The target is a Fibrobacter HAD-superfamily hydrolase (subfamily IA, variant 3), or possibly one domain of it.

Target sequence: MLKNYIFDLGGVLLDIRMKNAYERFVALGLPPAELEPGGSVYKLMEDYQLGYVTTAEFCQQVAGKCISNARCAANVFARSAAAPTTPRDIEEAWNSICLGVADRKLQALRRLRKTEGVASVSLLSNTNELHWECCCQNWFNANGNKLEDFFDKIFLSQELHLQKPDPEIFKTAIRELGASPAETIFLDDSPVNTAAAAACGLQTLTVTADIDWVEALGI

Starting minibinder: SEEEQLEEIKRLAEKLKEKAEEAMEEHPDDPELQEAMEGIVQLISNALKVAGDPSFMKELMQALINVLREFVPEDEEDLKEIEEEVAKV

Computed backbone of the complex, before any changes:
Amino acid sequence: MLKNYIFDLGGVLLDIRMKNAYERFVALGLPPAELEPGGSVYKLMEDYQLGYVTTAEFCQQVAGKCISNARCAANVFARSAAAPTTPRDIEEAWNSICLGVADRKLQALRRLRKTEGVASVSLLSNTNELHWECCCQNWFNANGNKLEDFFDKIFLSQELHLQKPDPEIFKTAIRELGASPAETIFLDDSPVNTAAAAACGLQTLTVTADIDWVEALGI
Amino acid sequence: SEEEQLEEIKRLAEKLKEKAEEAMEEHPDDPELQEAMEGIVQLISNALKVAGDPSFMKELMQALINVLREFVPEDEEDLKEIEEEVAKV
């Protein structure tokens, strides 16, 4: 019998489109090579996800790698002409990844937490400070919602300095919950992450476009 | 379809890039124009490498048309035609 439920954020609760940020960074003057594996912004995004750079450092460093063409950038973002790329431009571009959390999913989390036999509902996400704040401000703490309505515990890569699929993040979550891995299900859209969780003894559900986790869980 | 819209907006982006290149050829001794047109050419080239959202590409193209219009007002008829095609995507 499953007692503990651990949800991924992106691709499970939050609809995301990573290319939104890439398209906007490039429009702001970022060379596309910086976004490829081995590029400096690619590496910076990895460090940001692990919490090794602050939001201010992330935004400043990305902006600093944008080649200044202020006339073009100003028009795309309805700014004054001849203005260089700013850290605020990067923040807005980065947050464009976050498309929304469907109300149906929020209500399913509420029902799950009230279900007899369910001991905990938790979040475990490879994310970053900006996206997490964006999600809280727009969805989890908006429109009468409170984050505490949905989750008992929240495990964020930038706070733990750990990320999926590192086994240590799963072991940390289980330890903090005081949970049995065999009675805990982990839901994620990445097969690599669900395989890593399964190797730690968790039950898993790989969420895809064809798998509605609300229906699959019977809630 | 979104895929068809993306193909069309990319084609229009190439036309706009060509207009920027033509402006550079027509004004070889104008350093401000050279810098602006080089920026447009490079931005279009880079945007085409990552393009996936026709709606965002339309916004970008409109912004670049406005810059071109400032530097080559003599090309207004051609720019307006491209602008109208972009709006239809």

Every structure and binding outcome here is a computed prediction, with no laboratory measurement behind it.

Round 1 applies p.Val50Leu + p.Phe56Glu to the starting design, our first reference. The binder's Val50, in helix 2, rests against the target's Glu23 and Val26, while Phe56, in helix 3, lies across the target's Glu23, Arg24, Ala27 and Val76. The predicted outcome for target engagement is a large loss. The variant cannot be placed reliably on the target. Glutamate may suffer from putting a negative charge on a partly nonpolar patch beside target Glu23, though leucine could share the blame.

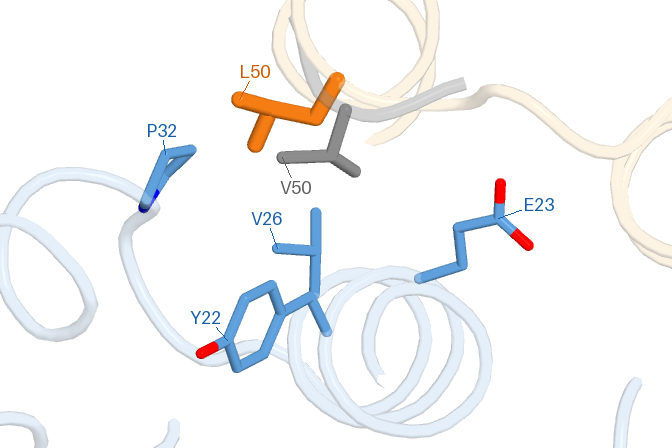
Close-up of p.Val50Leu laid onto the reference pose near target Glu23, Val26 and Pro32, with the old side chain gray, the new one orange and target residues blue. In every panel, a dashed line is a polar contact in that particular model; only those that persist from model to model count as bonds in the text.

Round 2 tries p.Ile40Val + p.Asp53Val. Ile40, in binder helix 2, grazes target Cys72. Asp53, in the loop after that helix, makes a backbone hydrogen bond to target Glu23, despite their like charges. Relative to the reference, the variant is predicted to bind far less well. No convincing complex emerges. Valine removes the repulsion, but its branched side chain may suit the loop's shape poorly.

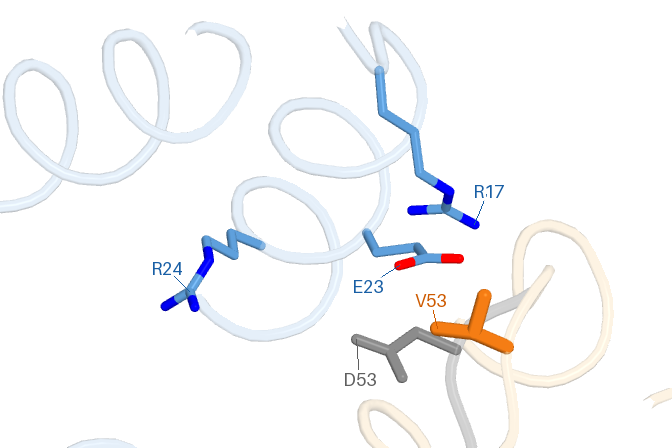
The p.Asp53Val replacement with target Arg17, Glu23 and Arg24.

Round 3 combines p.Val50Arg + p.Glu70Tyr. Val50 sits on target Glu23 and Val26, and Glu70, in binder helix 3, forms a salt bridge with target Arg71. Grafting these onto the reference greatly loosens its modelled grip. The binding geometry becomes uncertain. Tyrosine cannot keep the salt bridge, and a long, charged arginine probably substitutes poorly for a compact nonpolar contact.

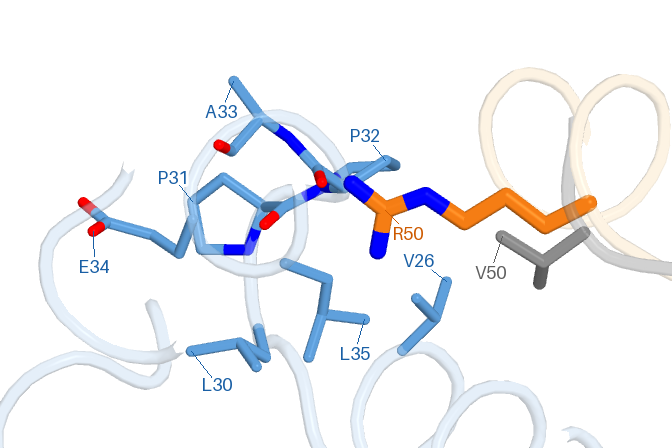
The p.Val50Arg replacement laid onto the reference pose, near target Val26, Pro32 and Glu34.

Round 4 tests p.Val50Ile + p.Ala63Pro, changing the contact with target Glu23 and Val26 along with a helix 3 alanine that meets target Asn75 and Val76. The computed result is a steep drop in engagement, with no dependable placement. Isoleucine adds just a methyl group, whereas proline removes a backbone hydrogen bond donor and tends to kink helices. That makes proline the likelier culprit, without clearing isoleucine.

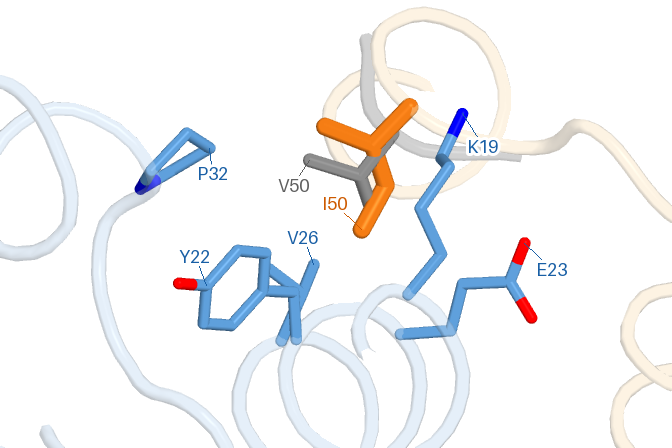
The p.Val50Ile replacement with target Tyr22, Glu23, Val26 and Pro32.

Round 5 brings p.Phe56Met + p.Leu60Glu. These helix 3 neighbors both touch target Val76, and Phe56 also reaches target Glu23, Arg24 and Ala27. Predicted binding falls sharply, and the variant finds no clear position on the target. Trading a flat ring for a flexible chain, with a new charge one turn away, plausibly breaks up a shared hydrophobic surface.

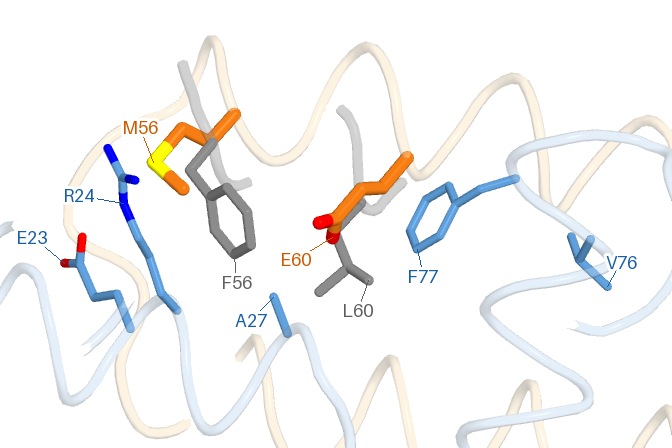
The p.Phe56Met + p.Leu60Glu pair with target Arg24, Ala27 and Val76.

Round 6 changes the binder's loop with p.Gly52Arg + p.Asp53Arg. Gly52 makes backbone hydrogen bonds to target Arg17 and Glu23, and Asp53 makes one to the same glutamate. The modelled grip loosens drastically, leaving no trustworthy arrangement. Positive charge might seem a good match for target Glu23, but the target's Arg17 and Arg24 are nearby, and the loop may need glycine's backbone freedom.

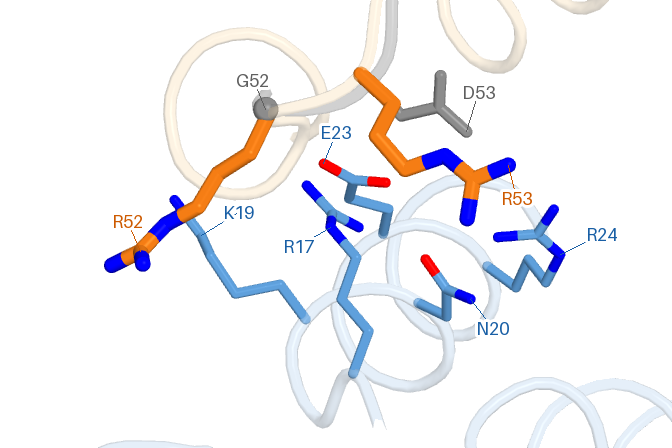
The p.Gly52Arg + p.Asp53Arg pair laid onto the reference pose, near target Arg17, Glu23 and Arg24.

Round 7 introduces p.Ala47Leu + p.Val50Asn in helix 2. Ala47 brushes target Val26, which Val50 contacts along with target Glu23. The effect on predicted engagement is a heavy loss, and the docking is unresolved. Leucine may be too large for the space at 47, while asparagine offers a polar amide to a nonpolar partner.

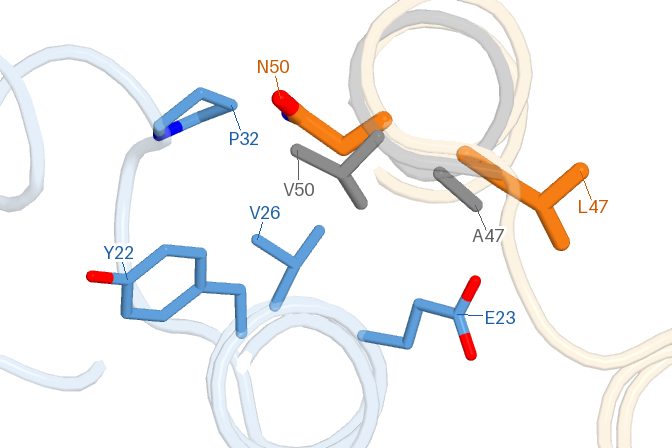
The p.Ala47Leu + p.Val50Asn pair laid onto the reference pose, near target Glu23, Val26 and Pro32.

Round 8 makes p.Phe56Tyr + p.Glu70Lys. Phe56 bridges the target's helix around Ala27 and its loop at Val76, while Glu70 pairs with target Arg71. The variant is expected to bind much more weakly and has no well-defined bound structure. Lysine turns an attraction into a likely repulsion, which could mask whether tyrosine's hydroxyl is tolerated.

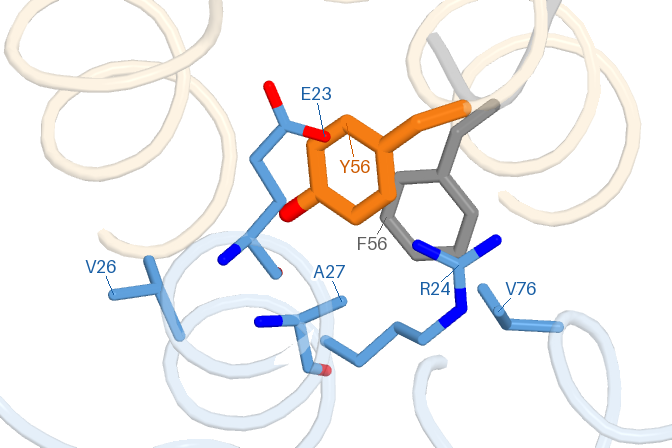
The p.Phe56Tyr replacement laid onto the reference pose, near target Glu23, Arg24, Ala27 and Val76.

Round 9 pairs p.Ile40Leu + p.Phe56Leu. Ile40 only skims target Cys72, whereas Phe56 covers target Glu23, Arg24, Ala27 and Val76. Adding these to the reference badly weakens its predicted hold. No credible pose remains. Both positions stay hydrophobic, so shape probably matters, and leucine may be unable to span the surface that the ring covers.

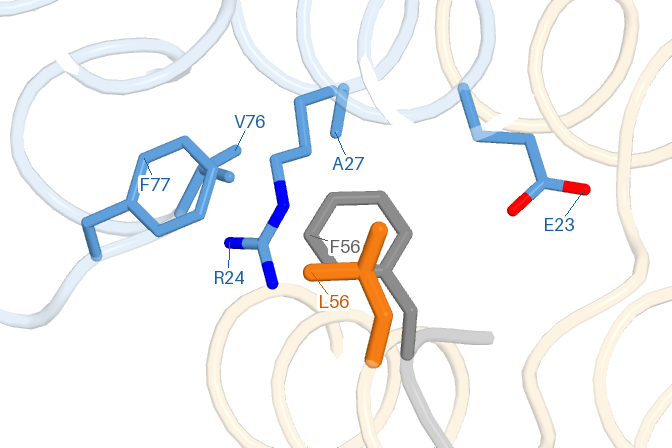
The p.Phe56Leu replacement with target Glu23, Arg24, Ala27 and Val76.

Round 10 applies p.Ala36Val + p.Ile40Ala, a turn apart in helix 2, where the original residues lightly touch target Asn69 and Cys72, respectively. Computed engagement is far poorer, with no reliable placement. Such faint contacts hardly explain this, though valine's weaker helix preference or the loss of bulk at 40 could unsettle the binder itself.

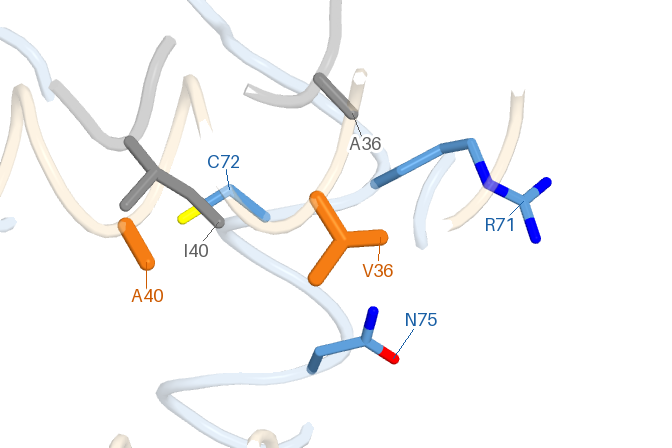
The p.Ala36Val + p.Ile40Ala pair with target Arg71, Cys72 and Asn75.

Round 11 tries p.Phe56His + p.Val67Ile. Phe56 occupies the patch around target Ala27 and Val76, and Val67, further along binder helix 3, leans on target Arg71. Predicted binding is greatly reduced, and the complex is left undetermined. Histidine keeps a ring, but a smaller and more polar one. Every substitute for Phe56 has accompanied a large loss, which suggests phenylalanine fits especially well, although none was tested alone.

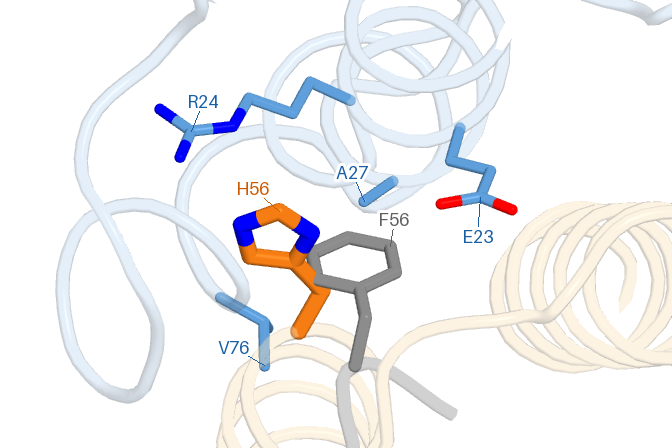
The p.Phe56His replacement with target Glu23, Arg24, Ala27 and Val76.

Round 12 tests p.Leu43Ile + p.Ala47Ser in helix 2. Leu43 nestles against target Ala27 and Cys72, and Ala47 just reaches target Val26. Grafting them onto the reference greatly tightens its predicted grip, and this variant becomes the reference.

Ile43 keeps target Ala27 and exchanges Cys72 for Ala70, while Ser47 grazes target Val26 and Ala27. Elsewhere, binder Glu35 gains a backbone hydrogen bond to target Asn69, Gln42 meets target Ile67, and Leu60 reaches target Ala27. Binder Lys49 leaves target Pro32, and the salt bridge from Glu70 to target Arg71 disappears. Isoleucine's branching close to the backbone, with a still small residue at 47, may let helix 2 settle better against the target's loop, but the credit cannot be divided.

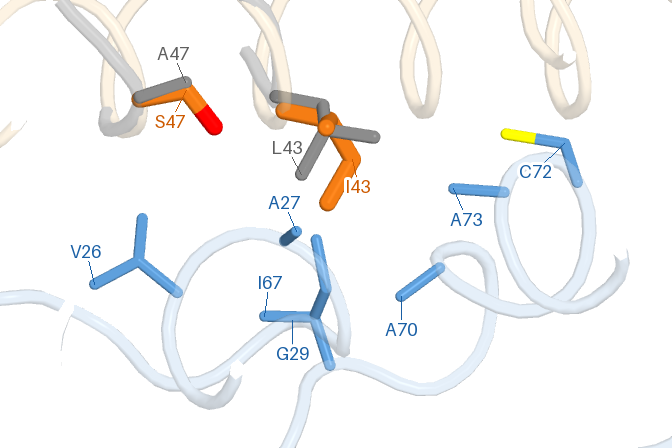
The p.Leu43Ile + p.Ala47Ser pair with target Val26, Ala27, Ala70 and Cys72.

Round 13 combines p.Ile40Leu + p.Ala63Gly. Ile40 has a glancing contact with target Cys72, and Ala63 now rests on target Val76. The predicted outcome for engagement is an improvement, so both replacements join the reference. Leu40 has no lasting target contact and Gly63 only brushes target Val76, so the contacts do not explain the gain. Leucine's acceptability here does point toward p.Phe56Leu as the problem in round 9, although the background has changed.

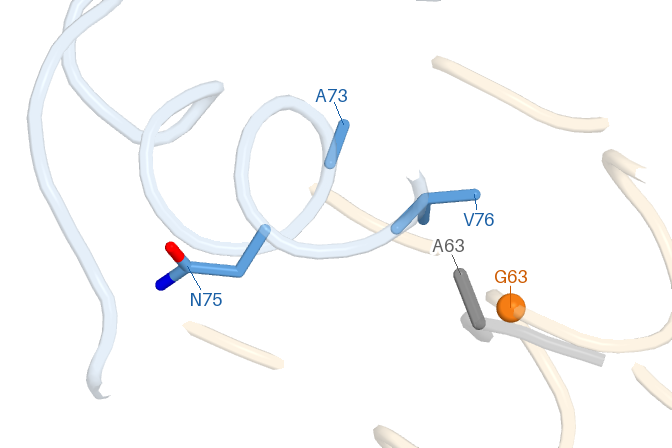
The p.Ala63Gly replacement with target Ala73, Asn75 and Val76.

Round 14 brings p.Val50Tyr + p.Ala51Arg. Val50 lies against target Glu23 and Val26, and Ala51, in the binder's loop, is marginally in contact with target Glu23. The variant is predicted to bind far less well, and the reference stands.

Tyr50 keeps valine's partners and adds target Tyr22, and Arg51 makes a backbone hydrogen bond to target Lys19. Binder Asp53 gains salt bridges to target Arg17 and Lys19, and Ile43 reaches target Ile67. However, Gly52 loses its backbone hydrogen bond to target Glu23. The bulkier residues may push the loop out of place, at a cost the added contacts do not repay.

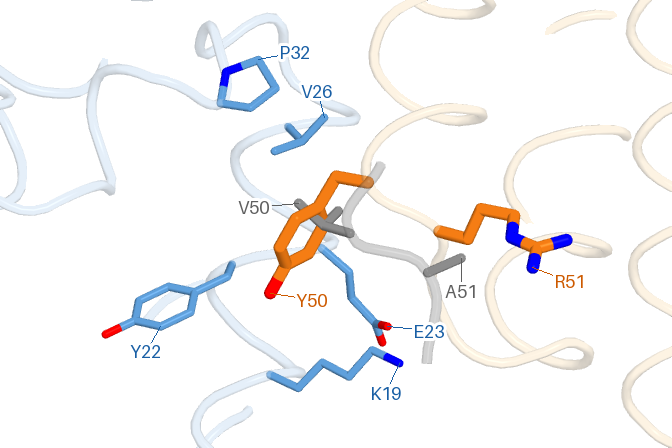
The p.Val50Tyr + p.Ala51Arg pair with target Lys19, Tyr22, Glu23 and Val26.

Round 15 makes p.Glu38Asp + p.Leu60Met. Glu38, in binder helix 2, skims target Asn69, and Leu60 sits against target Ala27 and Val76. These replacements loosen the modelled grip and are not kept. Asp38 loses steady touch with the target, while Met60 keeps leucine's partners. Methionine's flexibility or aspartate's lower helix preference could be responsible.

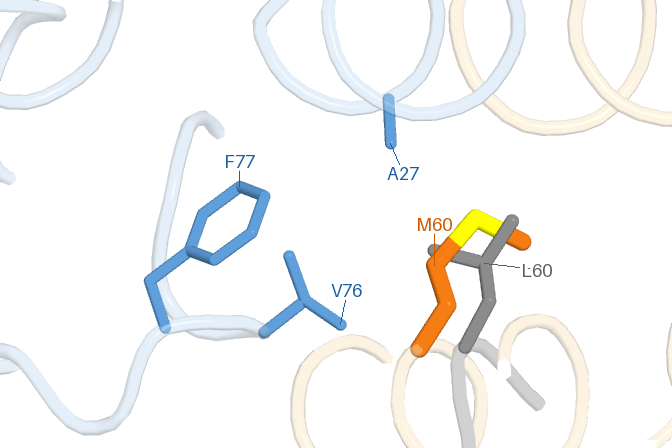
The p.Leu60Met replacement with target Ala27, Val76 and Phe77.

Round 16 applies p.Glu38Ser + p.Leu60Gly, again altering the light contact with target Asn69 and the packing on target Ala27 and Val76. The computed outcome is a large loss. Ser38 still brushes target Asn69, but Gly60 gives up target Ala27 and scarcely reaches Val76. New contacts from binder Leu40 to target Cys72 and from Ile43 to target Ile67 do not compensate. Removing leucine probably leaves a gap beside the binder's Phe56 and may weaken helix 3.

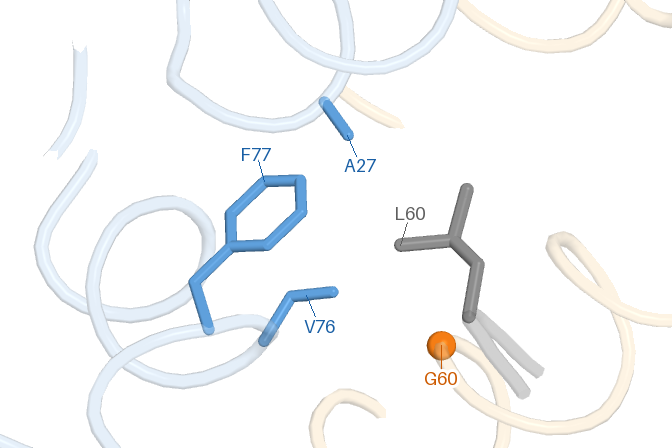
The p.Leu60Gly replacement with target Ala27, Val76 and Phe77.

Round 17 tries p.Glu14Arg + p.Val86Ile, in binder helices 1 and 4, where neither residue has a persistent target contact. Predicted binding is essentially unchanged, and the reference stays. The new side chains also remain clear of the target, which likely explains why even a charge reversal matters so little.

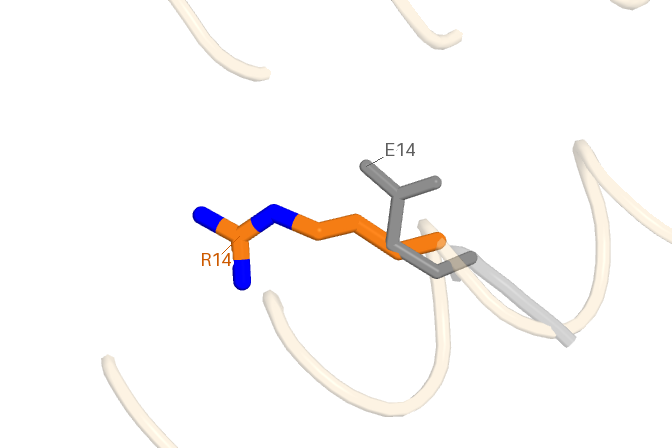
The p.Glu14Arg replacement, with no target residue near enough to be drawn.

Round 18 tests p.Leu48Ile + p.Leu64Gln, in helices 2 and 3. Neither leucine touches the target consistently in the current reference. Grafting on the pair improves the predicted grip, and both are kept. Ile48 stays off the target, Gln64 grazes target Ala73, and binder Ile43 gains target Ile67. A small adjustment of helix packing may be at work, but the Ile67 contact also appeared in losing variants and cannot explain the gain by itself.

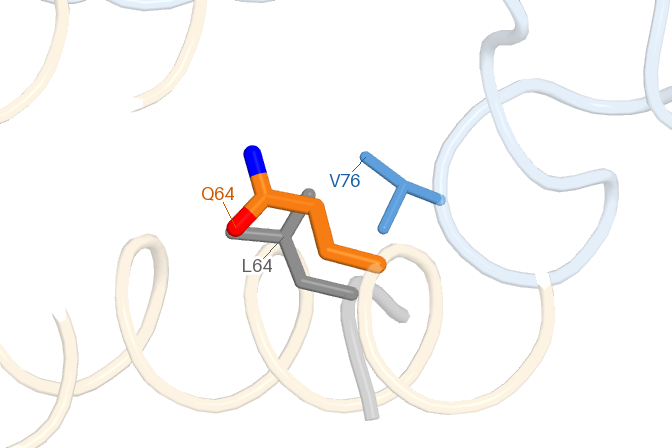
The p.Leu64Gln replacement with target Val76.

That variant is the best overall, with a confidently modelled interface and far better predicted binding than the start. It carries p.Ile40Leu + p.Leu43Ile + p.Ala47Ser + p.Leu48Ile + p.Ala63Gly + p.Leu64Gln.

Final minibinder: SEEEQLEEIKRLAEKLKEKAEEAMEEHPDDPELQEAMEGLVQIISNSIKVAGDPSFMKELMQGQINVLREFVPEDEEDLKEIEEEVAKV

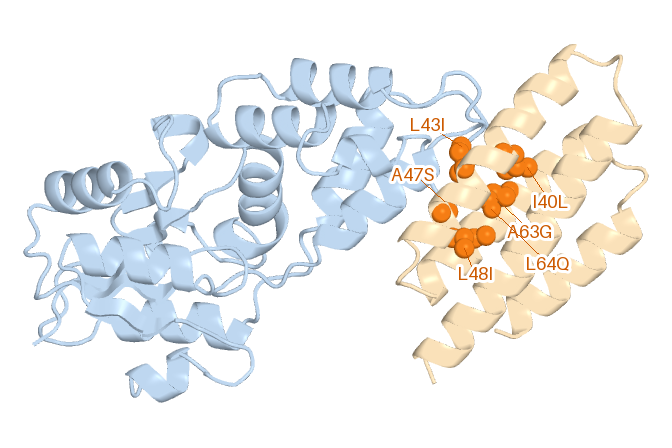
The whole final complex, with the target pale blue, the binder pale orange and side chains that differ from the start as orange spheres.

What the predictions favor against this target is a closely fitted hydrophobic center around its Ala27. On the binder, that means isoleucine at 43, reaching target Ala27, Gly29, Ile67 and Ala70; a compact valine at 50, against target Glu23, Val26 and Pro32; phenylalanine at 56, across target Glu23, Arg24, Ala27 and Val76; and leucine at 60, on target Ala27. Small residues suit positions 47 and 63, and the loop does best with Gly52 hydrogen bonding through its backbone to target Glu23.

Around that center, the favored design is largely polar. Binder Glu32 forms a salt bridge with target Arg71, which binder Ala36 and Val67 also contact. Binder Glu35 and Glu59 make backbone hydrogen bonds with target Asn69 and Asn75, respectively, while Gln42 rests on target Ile67 and Asn46 on target Pro32.

Because replacements always came in pairs, individual preferences remain inferences. With that caution, the predictions argue against charge or lost bulk at 56 and 60, larger or polar residues at 50, proline in helix 3, and arginines in the loop from 51 to 53. They favor keeping the central fit over simply adding contacts.